# Mutations in a minibinder against a PPM-type phosphatase domain

The target was a PPM-type phosphatase domain-containing protein from Micrococcaceae.

Target sequence: MTSLYLDYGYGSHVGLRRELNEDSSVVTDTLFAVADGMGGHEAGEVASSLAVQTLAEGWDAAQGLISRREIQQFIDRADVRIREATDSKAGTTLTGAALIEAENELQWLVFNIGDSRTYMFEDQELVRLTRDHSQVQEMYESGIITAEEIHNHPNRNVITRALGAGEVFDADYFSAPVNAGQRALICSDGLTGELEDGEIAEILGRGESAQETVDILIQQSLRRGGRDNVTVVVVDVKEEQQD

Starting minibinder sequence: MSNLELIKSMEVKLPNSPSIFTLYFYRDLDTNAIYVHPVAKFKGITIYYSEVPEKELEKWLERAKKYLR

Predicted starting complex, target first:
């Protein structure tokens, strides 16, 4: 007799260089997301708050597991609400994962807009599931810069898509299998701007609880500089205990 | 590392909203600044809103009434 359940850890810190934490998050039984607000004083926090609020409202209204179509509708609605509330002057990234049912099977639906990230850690391997919507990512993919040049590029913080600002774009959506022993990592760029993927993988693989792992990741980000708001959610896929 | 100390929490009910918010107040022991972290919990949902400096809490509450109804 085997069934799966989720356990999570959450943490967020304003960082050592910023005065305002414009990140917001939502956690439910099956939906986990981080939004990184931008656009100047006060407006970025409105943008990120509306993004996660809209997902929460949609999740609460849904019957059973959320569908792929419903998540797309929630994200489209968030874009409209943010544009209306901020006069299109602020925006937010949004990244996350939800359990959905497709073809009578549980799947992760991963969604992303911007340069916040969702990873999966399984079998001691860290896989970045999301693609950054950033200028340096586009330059790398076009061959203008190498992978080694991304981290220190002068424009490394320039994003090319966000909710609530700029042209309207669809978010990216990915499906992934659900297996016991997985750790999903959902984070803002305050983590990934300080720690490389190898260091993140080492910490994820230590065998600590989800919450202890989050605390370590944030602590290490602060030790490396703490240059931006940092928000981290770790979600563990577990089996029901069986003796 | 930043030394944050939780100094209090309080519940706030917004007019025209069924949600109850818990405001967690933290002091940064290095700078003595106070930050507020609003969190809403209901029906298996947790929303972790952006943190705000204490001096901006009234502005945050006014915006929350507008958006979180």

All structures and effects described here were predicted computationally and assessed at the interface, rather than measured.

## Y49F + L68A

The first mutant changed two loop residues of the binder. Tyr49 had rested against target Ser49 and hydrogen-bonded to target Gln53, which binder Leu68 also touched. The pair was predicted to be tolerated, and the starting design remained the current lead. Phe49 reached both target residues without a hydroxyl, while Ala68 made no persistent contact. Binder Ile47 gained contact with target Gln53, perhaps offsetting the losses.

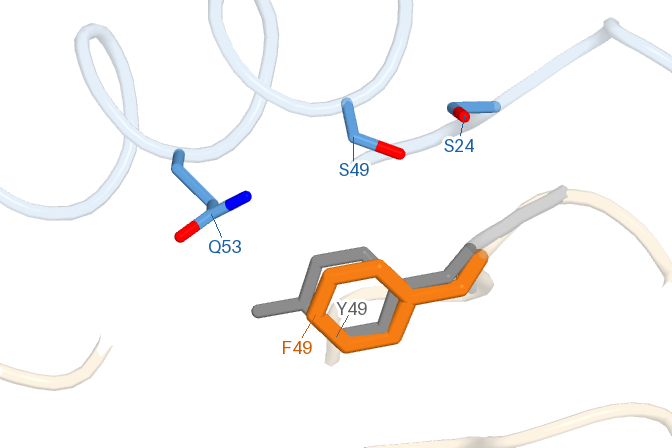
Y49F beside target Ser24, Ser49 and Gln53, with the old side chain in gray, the new one in orange and target residues in blue. Throughout, dashed lines are the polar contacts of just the one model drawn; the description keeps to bonds found in a majority of the models.

## L68F

Binder Leu68, which lay against target Gln53, was next replaced on its own. Predicted affinity increased, and the mutant became the current lead. Phe68 kept the same partner, probably offering it a broader surface through the flat ring. Elsewhere, binder Ile47 reached target Gln53, and binder Tyr35 formed a hydrogen bond to the backbone of target Glu19.

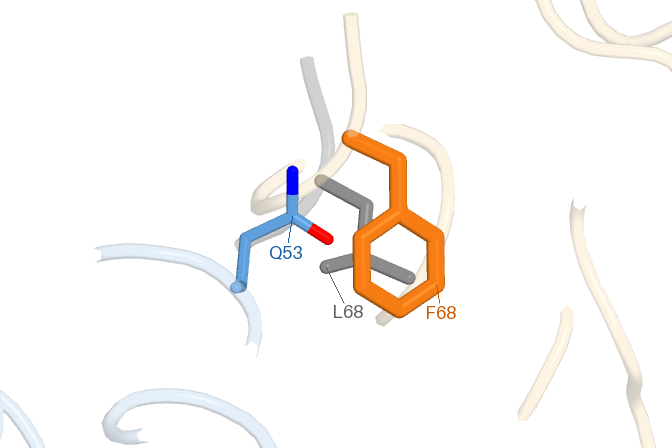
L68F beside target Gln53.

## Y35R + E51Q

In the binder's third strand, Tyr35 had touched target Leu20 and bonded to the Glu19 backbone, while loop residue Glu51 had contacted target Asn21 and paired with its backbone. This mutant was expected to be a stronger binder and was carried forward. Arg35 kept the backbone bond and lay against target Val14, and Gln51 preserved the Asn21 contacts. Both mutations made the binder more positive, which may have suited a target loop bearing Glu19 and Glu22, though their contributions could not be separated.

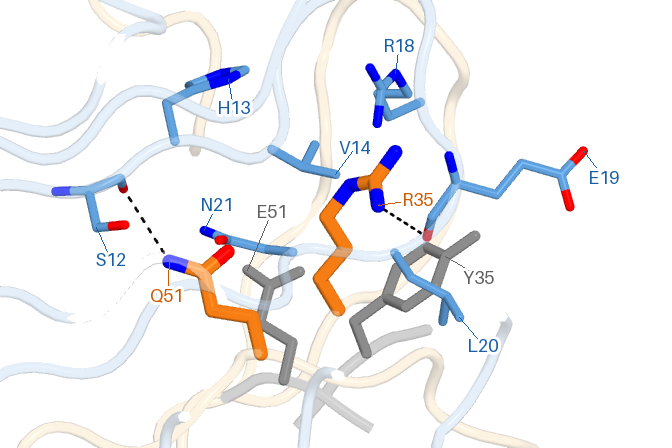
Y35R and E51Q near target Val14, Glu19, Leu20 and Asn21.

## Y49S + F68Y

Both mutations affected binder residues facing one target helix: Tyr49 contacted target Ser49 and Gln53, and Phe68 by now covered target Ser49, Leu50 and Gln53. They were predicted to destabilize the complex severely and were discarded. No reliable binding mode emerged, leaving the new contacts unknown. Serine may have left a gap where the ring had been, or the added hydroxyl at 68 may have fitted poorly near target Leu50.

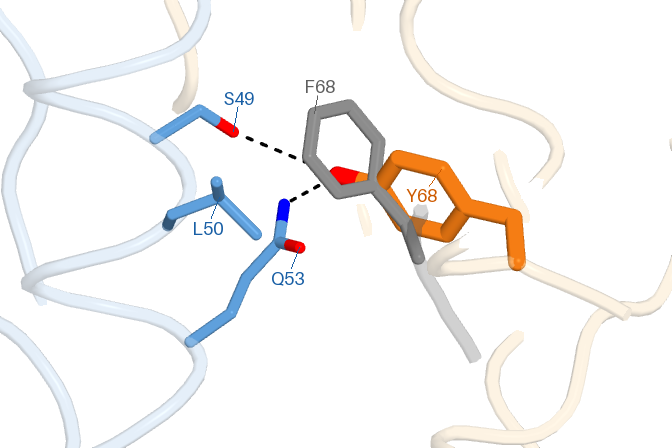
F68Y beside target Ser49, Leu50 and Gln53.

## I45L + R63Y

Ile45, in the binder's fourth strand, sat among target Thr28, Ala56, Trp59 and Asp60, and the binder's helical Arg63 formed a salt bridge with target Glu45. Predicted affinity decreased sharply, so the current lead was kept. The mutant could not be placed with confidence. Tyrosine could not have supplied the positive charge, and leucine lacks the β-branching that suits strands, so either mutation might have been responsible.

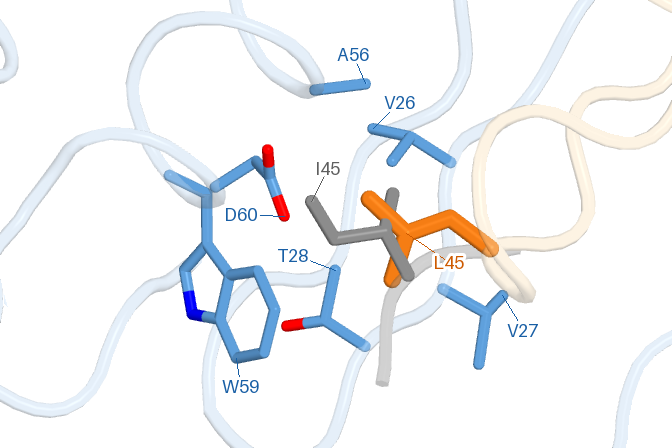
I45L near target Thr28, Ala56, Trp59 and Asp60.

## Y48K + Y49Q + E56S + F68Q

Binder Tyr48 had paired its backbone with target Ser25, lain against target Tyr10 and hydrogen-bonded to target Tyr8. Binder Tyr49 and Phe68 faced the target helix around Ser49 and Gln53, while binder Glu56 sat near the like-charged target Glu42. This mutant was expected to be a much weaker binder and was dropped. Its position on the target was uncertain, but losing three aromatic rings plausibly outweighed any relief of charge repulsion.

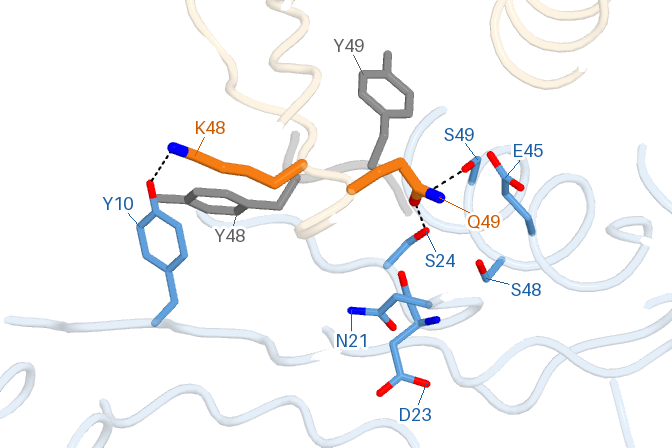
Y48K and Y49Q near target Tyr10, Ser24, Glu45 and Ser49.

## Y67K + F68M

Tyr67, in the binder's helix, had touched target Val46, Leu50 and Ala85 and bonded through its backbone to target Arg81. Binder Phe68 covered the neighboring Ser49, Leu50 and Gln53 of the target. Replacing both was predicted to be highly damaging, and the current lead stood. No dependable complex was obtained. Flexible chains may have covered this largely nonpolar patch less well than rings, particularly with a lysine charge near target Arg81.

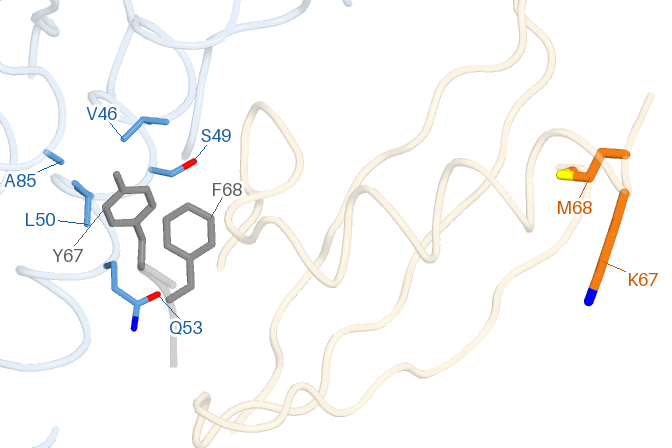
Y67K and F68M, laid onto the earlier design's pose, near target Val46, Ser49, Leu50, Gln53 and Ala85.

## H37L + F42Y + I45P + R63Y

In the binder's third strand, His37 had contacted target Tyr10, and Phe42 had contacted target Asp60. Binder Ile45 occupied the site beside target Trp59, and binder Arg63 paired with target Glu45. The combination was predicted to diminish binding greatly and was not retained. No trustworthy pose was found. Proline, lacking a backbone NH, may have distorted the strand that paired with the target, but the salt bridge had also been removed.

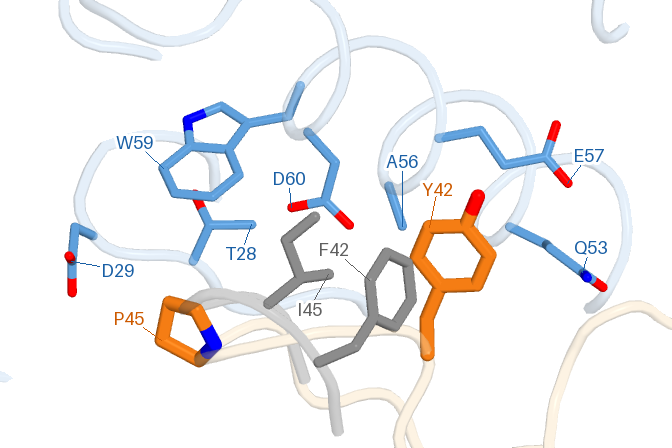
F42Y and I45P near target Thr28, Ala56, Trp59 and Asp60.

## D30Q + R63I

Binder Asp30, in a loop, had no lasting target contact, whereas binder Arg63 supplied the salt bridge to target Glu45. Predicted affinity fell steeply, leaving the current lead in place. Gln30 likewise found no partner, and Ile63 only grazed target Val46. Binder Leu4 and Phe42 lost contact with target His13 and Asp60, respectively, and binder Tyr48 lost its bond to target Tyr8. The missing salt bridge was the likelier cause, although it was not tested alone.

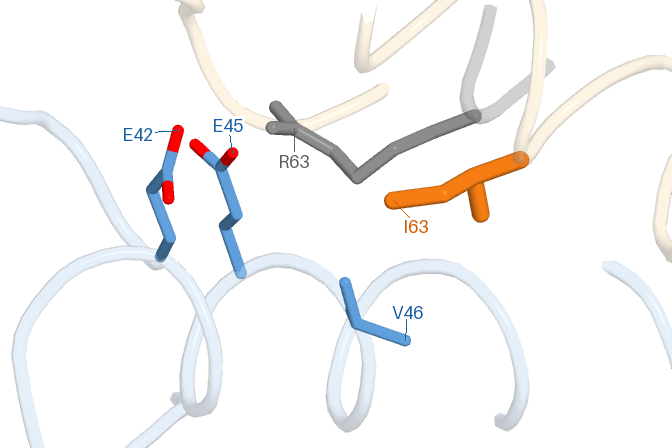
R63I beside target Glu42, Glu45 and Val46.

## D30E + S50P

Binder Asp30 lacked a steady partner, while loop residue Ser50 touched target Glu22 and Glu45 and hydrogen-bonded to target Asp23, Ser24 and Ser48. The pair was predicted to boost binding and became the current lead. The longer Glu30 reached target Leu16, and Pro50 stayed against both glutamates without the hydrogen bonds. Binder Ser2 and Asn3 gained contact with target Ile218 and Leu222, respectively, while binder Gln51 left target Asn21. A stiffer loop and the new contacts may have compensated for the lost bonds.

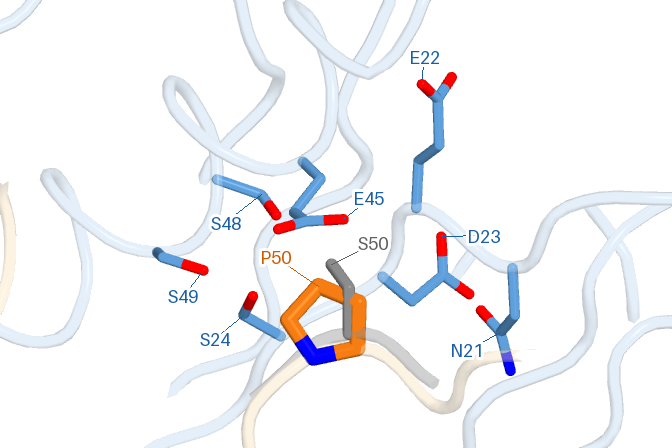
S50P near target Glu22, Asp23, Ser24, Glu45 and Ser48.

## I7L

Ile7, in the binder's first strand, had no consistent contact with the target. Predicted affinity was essentially unchanged by the mutation, which was not kept. Leu7 also made no steady contact, as might be expected of a conservative exchange away from the interface.

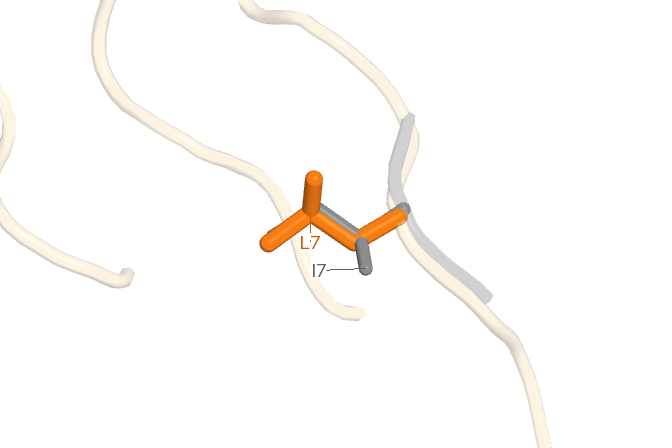
I7L, with no target residue close enough to be drawn.

## S2A + H37Q + Y49H + Q51L

Binder Ser2 had touched target Ile218 and bonded through its backbone to target Asp215. Binder His37 contacted and hydrogen-bonded to target Tyr10, binder Tyr49 engaged target Ser49 and Gln53, and binder Gln51 now bonded to the backbone of target Ser12. Together the mutations were predicted to be advantageous, and all four were carried forward.

Ala2 lay against target Asp215 and Ile218, Gln37 kept a hydrogen bond to target Tyr10, His49 formed one to target Ser49, and Leu51 rested on target Ser12. Binder Tyr67 gained a bond to the backbone of target Ala85, and binder Glu56 was no longer close to target Glu42. The gain may have come from several small adjustments, none of which could be credited individually.

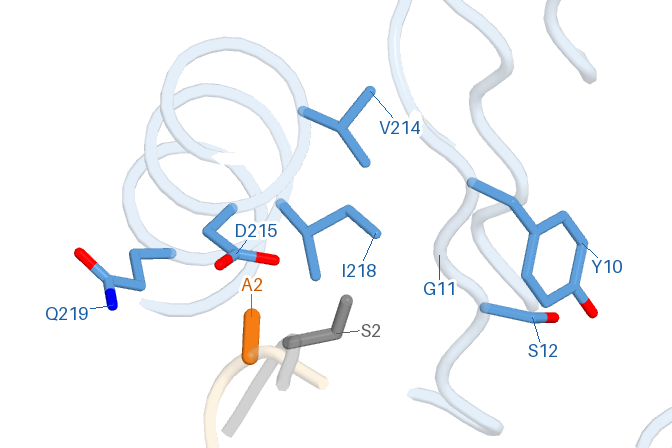
S2A near target Tyr10, Asp215, Ile218 and Gln219.

## L51F

Binder Leu51, in contact with target Ser12, was enlarged to phenylalanine. The mutation was predicted to be tolerated without clear benefit, so leucine stayed. Phe51 reached target Asn21 as well as Ser12. Target Glu42 gained a salt bridge with binder Lys59 but was again close to binder Glu56, so favorable and unfavorable changes may have cancelled.

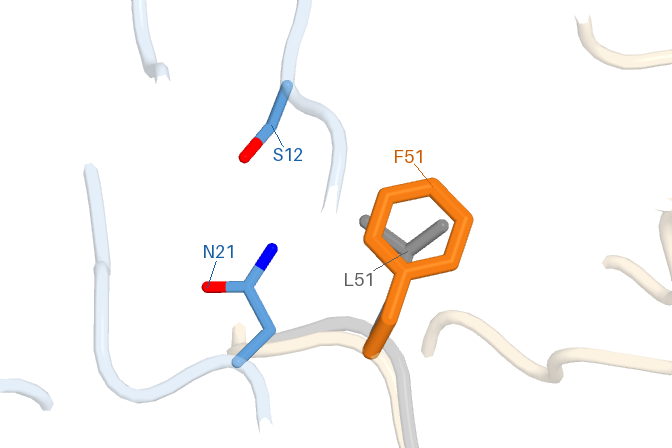
L51F beside target Ser12 and Asn21.

## F42I + Y67V

Binder Phe42 only brushed target Asp60, whereas binder Tyr67 lay against target Val46 and Ala85 and bonded to the latter's backbone. The mutant was expected to be a weaker binder and was set aside. Ile42 had no steady partner, and Val67 touched only target Leu50. Valine was probably too short to span the tyrosine's site, and new salt bridges from binder Lys59 and Arg63 to target Glu42 evidently did not compensate.

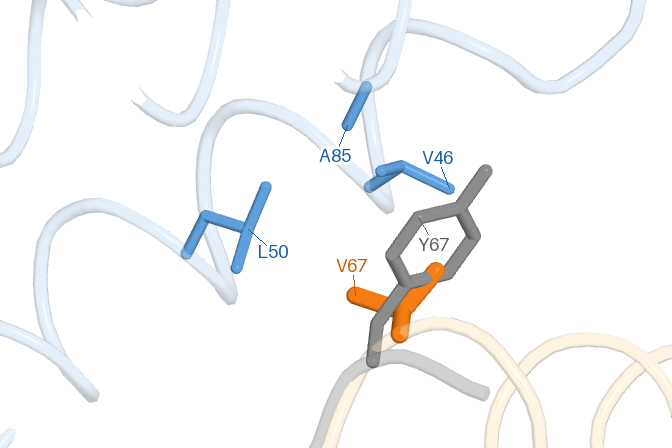
Y67V beside target Val46, Leu50 and Ala85.

## K55R + R63V + Y67F + F68Y

In the binder's helix, Lys55 had no regular partner, Arg63 paired with target Glu45, and Tyr67 contacted target Val46 and Ala85. Binder Phe68 covered target Ser49 and Leu50. Predicted affinity decreased, and the current lead was retained. Arg55 and Val63 made only glancing contact with target Glu19 and Val46, respectively. Phe67 lay on target Val46, Ser49 and Leu50, while Tyr68 hydrogen-bonded to target Gln53. Losing the Glu45 salt bridge and the Ala85 bond plausibly cost more than these contacts returned.

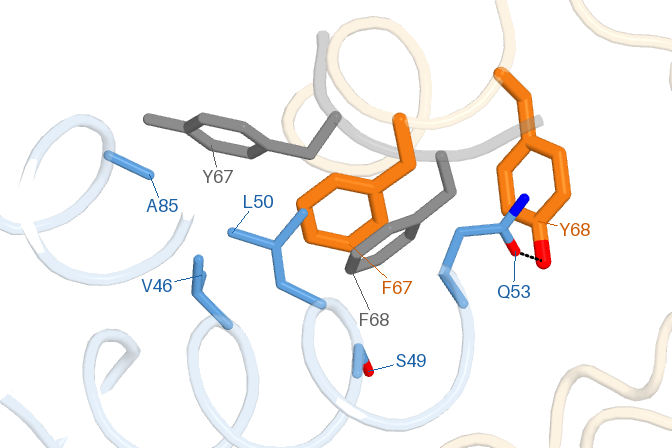
Y67F and F68Y near target Val46, Ser49, Leu50, Gln53 and Ala85.

## D28H + I47Y

Asp28, in the binder's second strand, lightly touched target His13 and Val14, and Ile47, in the fourth, fitted against target Gln53 and Ala56. The pair was predicted to destabilize the complex markedly and was discarded. The binder's placement became unreliable. Tyrosine may have been too bulky for the space beside the target helix, although an effect of His28 could not be excluded.

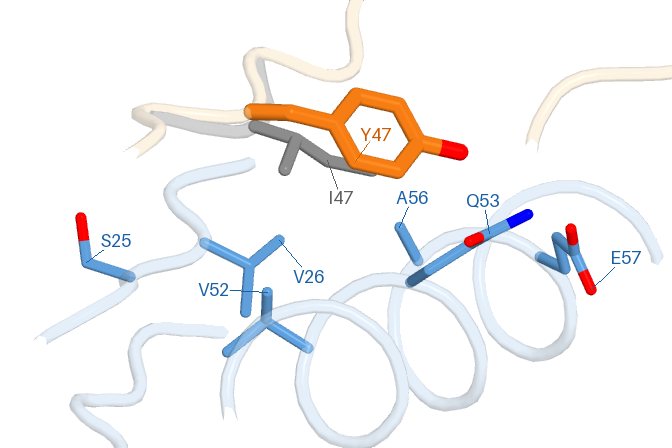
I47Y near target Val26, Val52, Gln53 and Ala56.

## G44W + Y48F + K55H + W60M

Binder Gly44, in a loop, skimmed target Val27, Thr28 and Asp29. Binder Tyr48 lay against target Tyr8, Tyr10, Ser25 and Val27, hydrogen-bonding to Tyr8, while the binder's helical Lys55 and Trp60 had no steady target contact. The mutant was predicted to be far weaker and was not adopted. No credible binding mode was obtained. Crowding by Trp44, loss of the Tyr48 hydroxyl or disturbance of the binder's own fold could each have contributed.

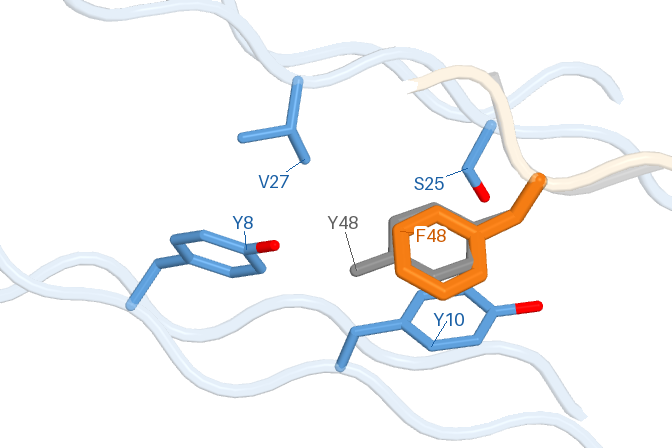
Y48F, laid onto the earlier design's pose, beside target Tyr8, Tyr10, Ser25 and Val27.

## The resulting design and the target's preferences

The best design was the lead established by S2A + H37Q + Y49H + Q51L. Relative to the start, it carried S2A + D30E + Y35R + H37Q + Y49H + S50P + E51L + L68F. It was expected to be a much stronger binder, and its interface was modelled with confidence.

Final sequence: MANLELIKSMEVKLPNSPSIFTLYFYRDLETNAIRVQPVAKFKGITIYHPLVPEKELEKWLERAKKYFR

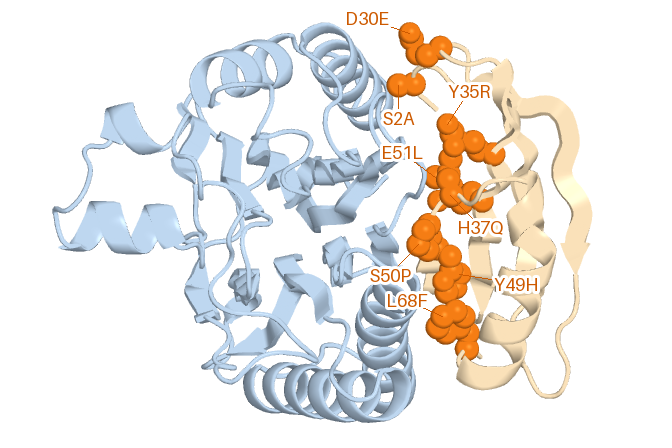
The final complex, with the target in pale blue, the binder in pale orange and side chains that differ from the start as orange spheres.

The predictions favored a binder whose fourth strand extended the target's sheet, pairing binder Thr46 and Tyr48 with the backbones of target Val27 and Ser25. Along that strand, they favored isoleucines at 45 and 47, near target Trp59 and Ala56, and a tyrosine at 48 reaching target Tyr8 and Tyr10. Against the target helices, they favored a positive Arg63 opposite Glu45, Tyr67 spanning Val46 and Ala85, and Phe68 over Ser49 and Leu50. Of these, only Phe68 was supported by a single mutation.

The binder loop at 49–51 was more permissive, accepting several ring side chains at 49, proline at 50 and leucine or phenylalanine at 51. At the periphery, the favored design placed Ala2, Glu30, Arg35 and Gln37 against target Ile218, Leu16, Val14 and Tyr10, respectively.

Although the evidence came from combined mutations, the predictions argued against removing the charge at binder position 63, replacing the rings at 48, 49 or 67 with small or flexible side chains, and introducing proline or extra bulk in and beside the pairing strand.